The surface to be covered on this target, a Trm112 family protein from a Nitrosopumilales archaeon, consisted of loops bordered by short helical stretches. It combined nonpolar side chains with a scattering of acidic and basic ones.

Target sequence: MRRSMLDILACPIDKYYPLELIEIDTAEDKIIKENVIKEGILFCSQCSRFYPIIEEIPVMLPDELRDKEKDIQFLQKWQEKIPSKIIKNGNPWHL

Starting design, a 76-residue minibinder: SREEFEELVRRFIEVVAEIKGVDPEKVEEYFYFFASKLDEREAFRILYFNFRSQAKKHGKLYEKLEEIYEEFLKLN

Here is the predicted structure of the unmutated complex.
């Protein structure tokens, strides 16, 4: 995900803007001269929903379209880098 | 063409709705929410990758999803 996408993305559930970005793995794209988020989280402070960024792709889906097993595995994989407000209390599910 | 893209979108929505066991109208609503924020081609690509991993559990539906995406890549 390009970092500049934060300027246009809102929570798909409650439309809250801006989302909080948690960077886990980033790189600079030398061609566009912009940071690209490879792994991370978009977090809505209004509803406490988290949206993984996996392989540069944001998982901005409503609850019924989410994959719980995949989301739990993502949280487990990056647990040491993810804030406790998400690990312990994030929606739609947490560890 | 626009008509070809819209047909691919309809097929995509139906496959995803079957994978998730939800009403196709809910998938359609979400697609157009994303498309209202992004370019429609980018929205399609992001949603395809989001559902590709979920589809892997569903054999024939996964094959349909891959066919739809291959057709999408051939459009301008």
């Amino acid at each position: 995900m390009r970092r500049s996408m934060l300027d246009i993305l809102a929570c798909p559930i409650d439309k809250y803007y801006p989302l909080e970005l948690i960077e886990i793995d980033t790189a600079e794209d030398k061609i566009i001269k912009e940071n690209v988020i490879k792994e991370g989280i978009l977090f809505c402070s209004q509803c406490s929903r988290f949206y993984p960024i996996i392989e540069e792709i944001p998982v901005m889906l409503p609850d019924e379209l989410r994959d719980k097993e995949k989301d739990i595995q993502f949280l487990q994989k990056w647990q040491e880098k993810i804030p406790s407000k998400i690990i312990k209390n994030g929606n739609p599910w947490h560890l | 063409s626009r008509e070809e893209f819209e047909e691919l979108v309809r097929r995509f929505i139906e496959v995803v709705a079957e994978i998730k066991g939800v009403d196709p109208e809910k998938v359609e609503e979400y697609f157009y929410f994303f498309a209202s924020k992004l370019d429609e081609r980018e929205a399609f690509r992001i949603l395809y990758f989001n559902f590709r991993s979920q589809a892997k559990k569903h054999g024939k539906l996964y094959e349909k999803l891959e066919e739809i995406y291959e057709e999408f890549l051939k459009l301008n």

All structures and changes in binding described here came from a computer model, and none was seen in an experiment. Each variant was made from the best design so far, the template, and compared with it. The model could not place the starting design reliably on the target, so its residues had no known partners.

The first variant combined L38M, in a binder loop, with L47I, in helix 3. The pair was expected to hurt. Both swaps kept a nonpolar side chain while changing its shape, and no dependable pose emerged to explain the loss.

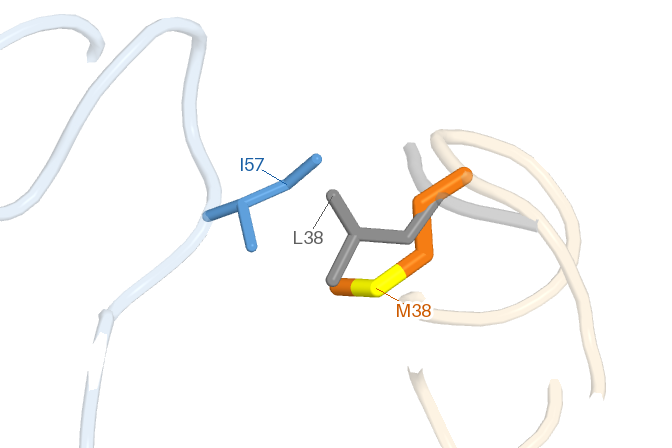
L38M near target Ile57, with the old binder laid onto the new pose, the old side chain in gray, the new one in orange and target residues in blue. The close-ups each come from a single predicted structure, whose polar contacts are dashed; a bond that most other predictions lack is treated as absent in the text.

V22N made a loop residue polar, and I46V shortened one in helix 3. This variant was inferior by the score. Its placement remained uncertain, so neither swap could be blamed.

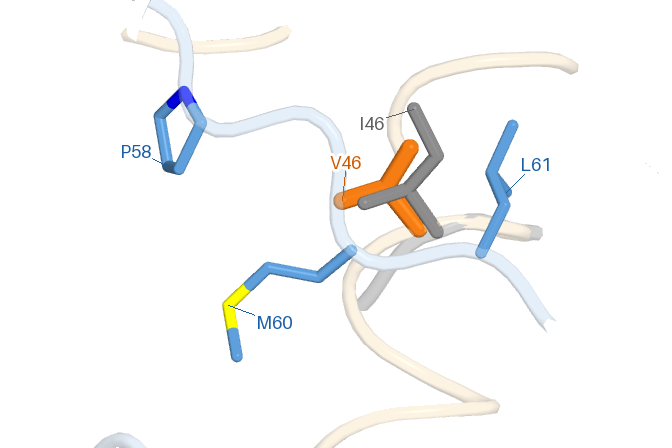
I46V near target Pro58, Met60 and Leu61, with the old binder laid onto the new pose.

Y30V removed an aromatic ring from helix 2, while F51W enlarged one in helix 3. The modelled interaction got weaker, with no trustworthy contacts to show why.

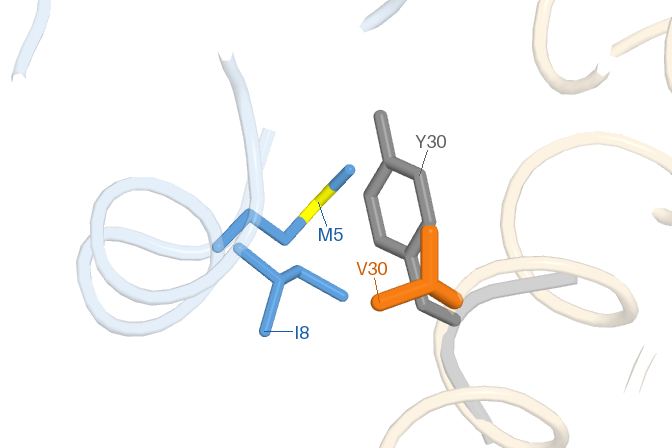
Y30V near target Met5 and Ile8, with the old binder laid onto the new pose.

I46V returned alongside N50T, which traded an amide in helix 3 for a shorter, branched alcohol. The calculation disfavored them. Both variants containing Val46 had now lost, but each had carried a second swap.

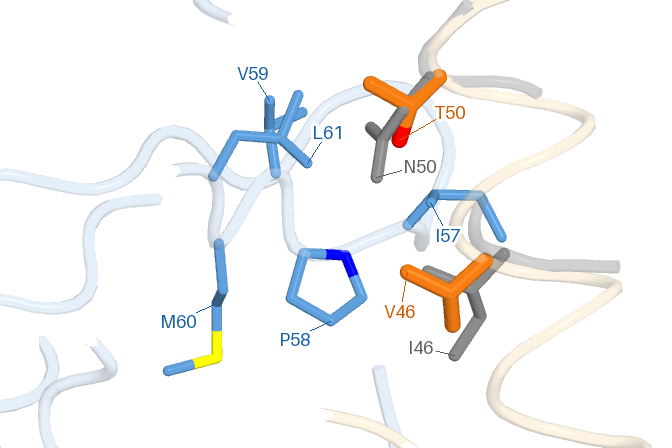
N50T and I46V beside the target stretch from Ile57 to Leu61.

K20R kept a positive charge in helix 1, and R45E reversed one in helix 3. The predicted binding was essentially unchanged, and the template stayed. With the binder still unplaced, this said little about either charge.

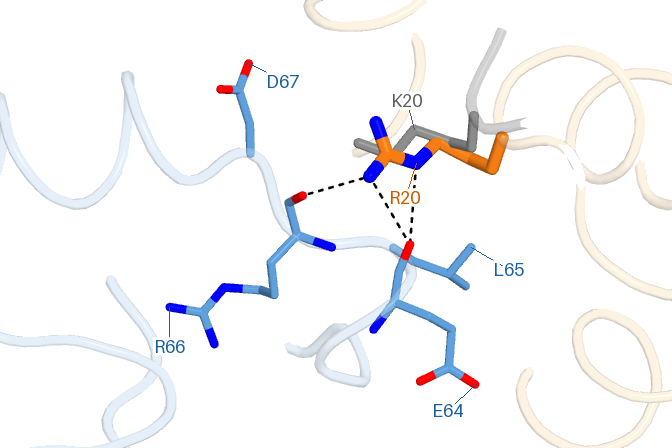
K20R beside target Glu64, Leu65, Arg66 and Asp67.

The next variant joined V22A in the loop and F33Y in helix 2 with R45I and K57L in helix 3. It was inferior by the score. Making the two basic positions nonpolar had not produced a credible interface, at least in this combination.

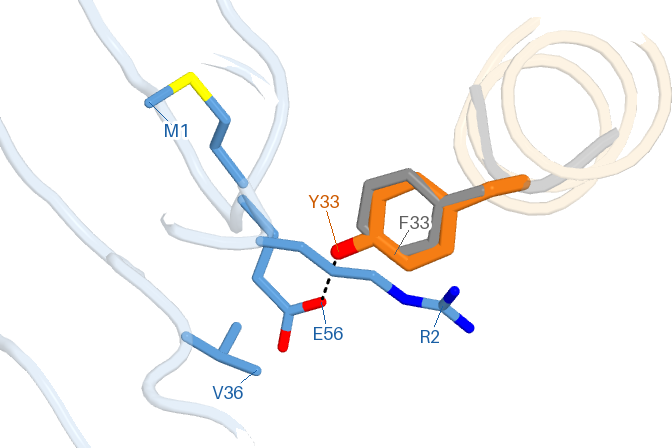
F33Y near target Met1, Arg2, Val36 and Glu56, with the old binder laid onto the new pose.

F33R replaced a ring with a charge, accompanied by S53N, Q54H and K57A along helix 3. These swaps were expected to hurt, and the uncertain docking left the cause open.

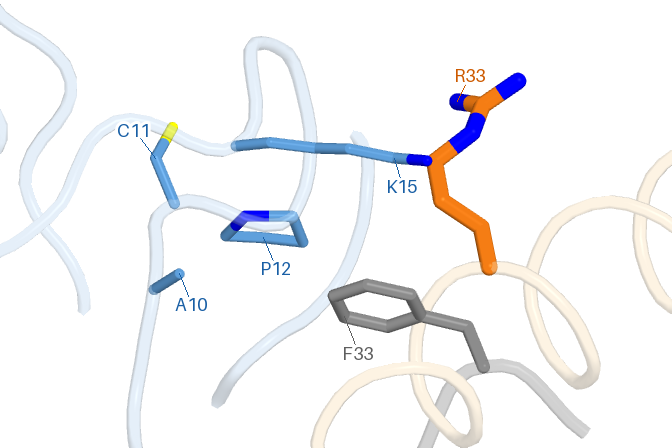
F33R beside target Ala10, Cys11, Pro12 and Lys15.

N50W and S53I put bulkier, nonpolar groups in place of two small polar residues about a turn apart in helix 3. The modelled interaction weakened. Lost hydrogen bonding or crowding could have been responsible, but no reliable structure supported either idea.

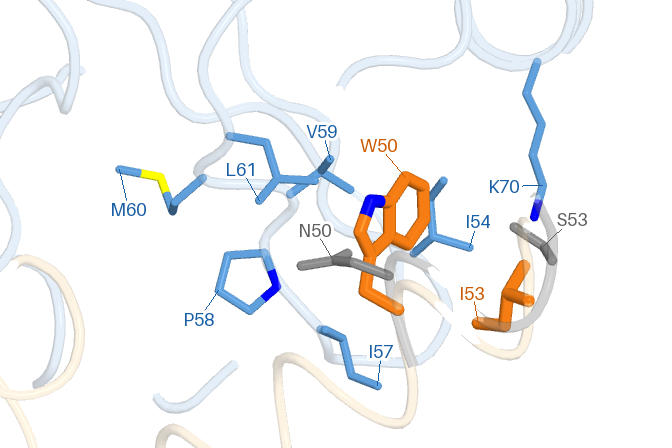
N50W and S53I near target Ile54, Ile57 through Leu61, and Lys70.

K20R was then paired with F34Y, which added a hydroxyl to a ring in helix 2. The calculation showed no real preference. These conservative swaps left the binder's position unresolved and were not kept.

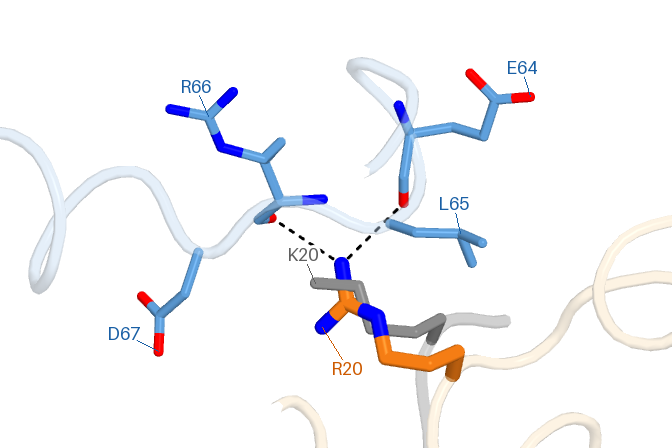
K20R near the target stretch from Glu64 to Asp67.

K20L, F33L, F51Y and S53R altered all three of these helices at once. The variant was disfavored by the calculation, and again it offered no contacts firm enough to interpret.

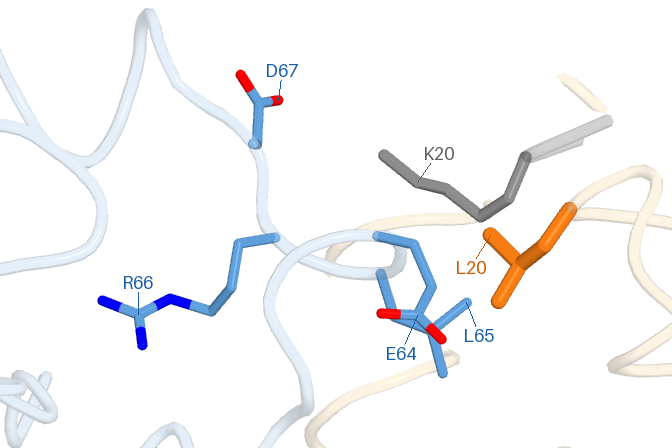
K20L beside target Glu64, Leu65, Arg66 and Asp67.

F33L reappeared with F49Y, a hydroxyl added in helix 3. Predicted binding fell, and the pose stayed doubtful. Every replacement of binder Phe33 had accompanied a loss, which hinted that its ring was useful, although it had never been changed alone.

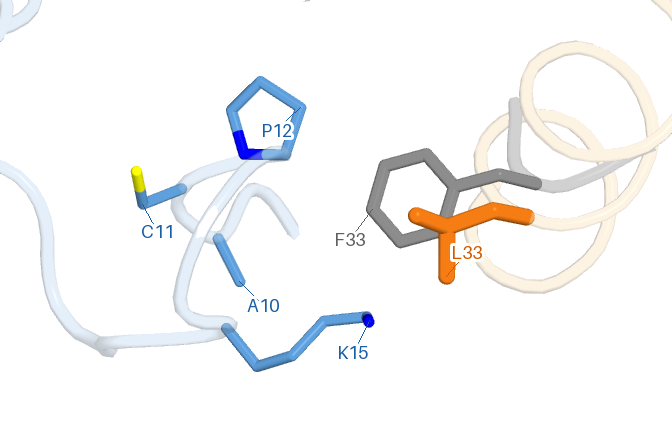
F33L near target Ala10, Cys11, Pro12 and Lys15.

Y30H put a smaller, more polar ring into helix 2, and L38M was tried again in the loop. Neither Tyr30 nor Leu38 had an established partner. The modelled interaction became much stronger, and this variant became the template. The binder now had a well-defined position. His30 formed a hydrogen bond to the backbone of target Met60 and rested against Leu61, Pro62 and Leu65, while binder Met38 lay against target Met5 and Ile8. Histidine probably suited this spot because its ring can pack while a nitrogen satisfies an exposed backbone group. Met38 had earlier appeared in a losing variant, which made His30 the more tempting explanation, but neither swap was isolated.

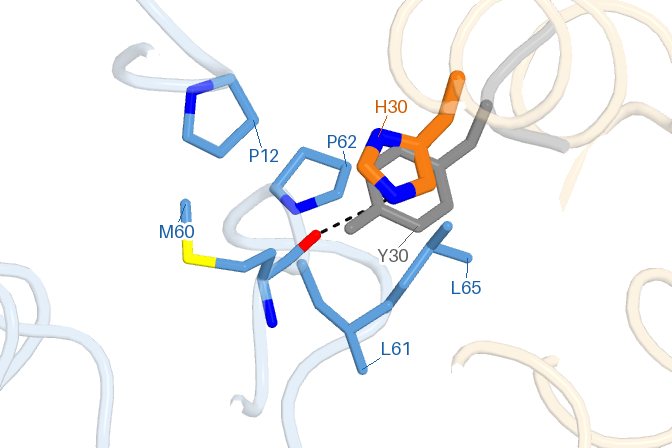
Y30H among target Pro12, Met60, Leu61, Pro62 and Leu65.

K20R and Q54R came next. In the template, Lys20 lay against target Leu65 and hydrogen-bonded to the Arg66 backbone, while Gln54 bonded to the Leu65 backbone and leaned on Asp67. The variant was far inferior by the score, and the model could no longer dock it with confidence. Two large guanidinium groups may have been hard to fit along the same short stretch of target. Arg20 had been in neutral variants before, but on a template with no defined interface to disrupt, so either swap could have been at fault.

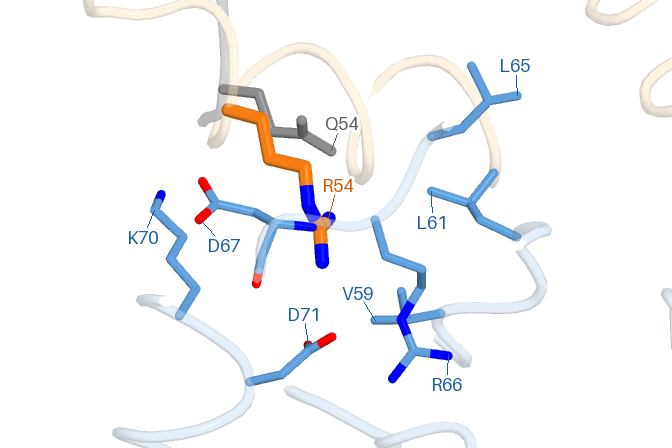
Q54R near target Leu61, Leu65, Arg66, Asp67 and Lys70.

I46L, L47M, F49V and F51Q reworked helix 3. Binder Ile46 had only grazed target Met5, Ile57 and Pro58, with similarly light contacts from Leu47 to target Leu61 and from Phe49 to target Ile57. Phe51 sat firmly against target Leu61 and Leu65. The set was expected to hurt badly and was dropped. Leu46 and Val49 did pack against Pro58 and Ile57, respectively, but Met47 only brushed Leu65 and Gln51 hardly reached either leucine. Elsewhere, binder His30 lost Leu65, Lys20 moved its backbone bond from Arg66 to Leu65, and Phe33 shifted from Pro12 to Ala10 as Phe34 picked up Pro12. Replacing the ring that covered two leucines with a polar amide was a plausible cause, though the four swaps could not be separated.

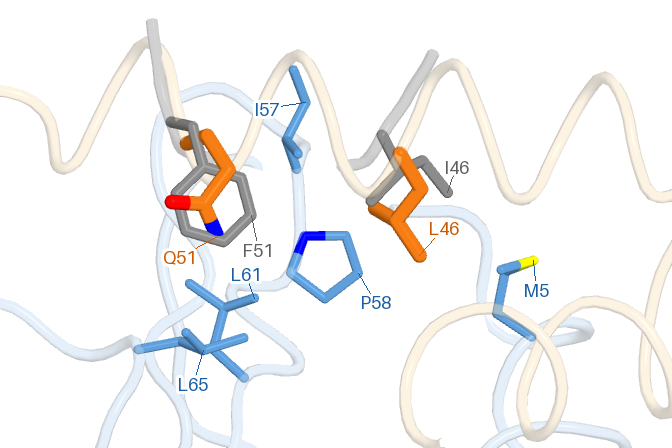
I46L and F51Q with target Met5, Ile57, Pro58, Leu61 and Leu65.

F34M and Q54E followed. Binder Phe34 had rested on target Leu9 and Met60, and Gln54 still had its contacts with the Leu65 backbone and Asp67. The calculation strongly favored the pair, and both entered the template. Met34 touched only Met60. Glu54 gave up the backbone bond and stayed against Asp67, bringing two negative charges close together. These contacts did not explain the gain. A flexible methionine may have let helix 2 settle better, but that was conjecture, and the result was no evidence that like charges help.

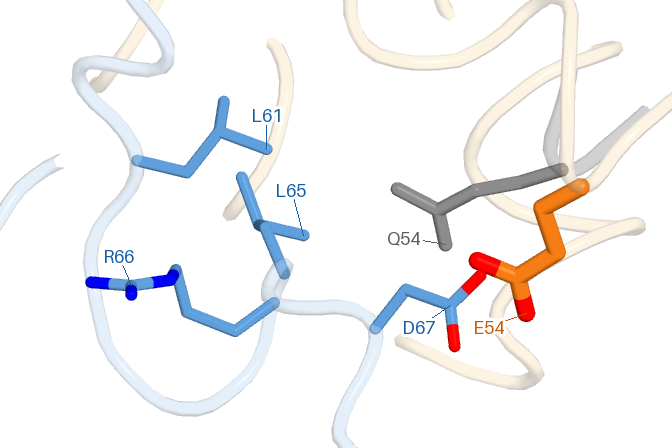
Q54E beside target Leu61, Leu65, Arg66 and Asp67.

Another variant combined E3R and R10Q in helix 1 with K37R in helix 2 and I46L in helix 3. Glu3 and Arg10 had no lasting contact with the target. Lys37 skimmed target Ile8 and Ala10, and Ile46 skimmed Met5, Ile57 and Pro58. The variant was superior by the score, and all four swaps were kept. Arg3 and Gln10 also made no lasting contact, but Arg37 packed on target Ile8 and hydrogen-bonded to its backbone, and Leu46 settled onto Pro58. Binder His30, Phe33 and Met38 gained packing on target Pro12, Cys11 and Ile8, respectively, while Asn50 lost Val59. Arginine's reach and leucine's different branching probably tightened two loose contacts. Leu46 had also met Pro58 in a losing variant, so that contact alone did not ensure a gain.

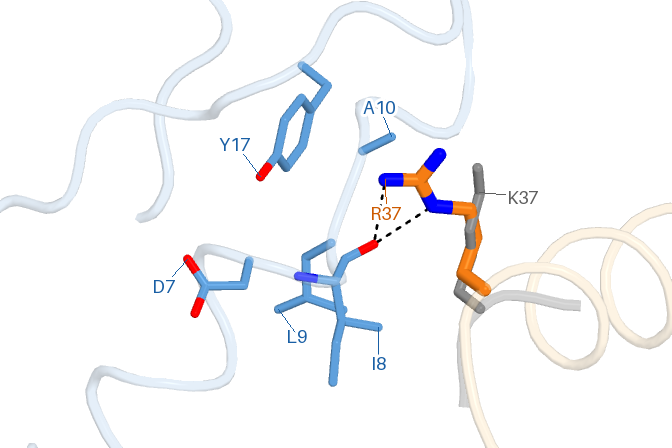
K37R beside target Asp7, Ile8, Leu9, Ala10 and Tyr17.

This last template was the best design overall, with a confidently modelled interface and far stronger predicted binding than the start. It carried E3R, R10Q, Y30H, F34M, K37R, L38M, I46L and Q54E.

Final design: SRREFEELVQRFIEVVAEIKGVDPEKVEEHFYFMASRMDEREAFRLLYFNFRSEAKKHGKLYEKLEEIYEEFLKLN

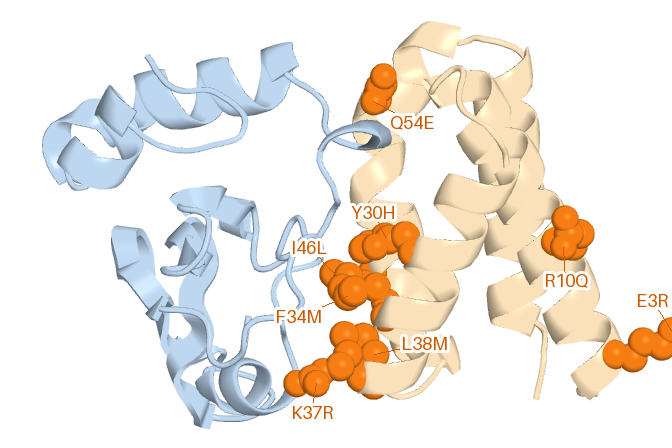
The whole final complex, with the target in pale blue, the binder in pale orange and side chains that differ from the start as orange spheres.

For this target, the predictions favored nonpolar packing combined with hydrogen bonds to exposed backbone. At the center, that meant a compact polar ring at binder position 30 and an amide at 50, with His30 bonding to target Met60 and Asn50 to both Pro58 and Met60. Around them, the favored design placed aromatic rings at 33, over target Ala10 through Pro12 and Lys15, at 49, on Ile57, and at 51, on Leu61 and Leu65. Methionines at 34 and 38 covered target Met60 and Ile8, and leucine at 46 covered Pro58.

At the rim, the model favored long basic side chains: binder Arg37 bonded to the Ile8 backbone, Lys20 bonded to the Arg66 backbone, Lys26 lay on Glu64, and Lys57 formed a salt bridge with Glu69. The small Ser53 hydrogen-bonded to target Lys70, and Glu54 was accepted beside Asp67 despite its charge. The calculations argued against arginines at 20 and 54 together, and against combinations that replaced binder Phe33, Asn50, Phe51 or Ser53. Since swaps always came in groups, and many were tested before the binder had a defined position, those cautions applied more firmly to the combinations than to any single residue.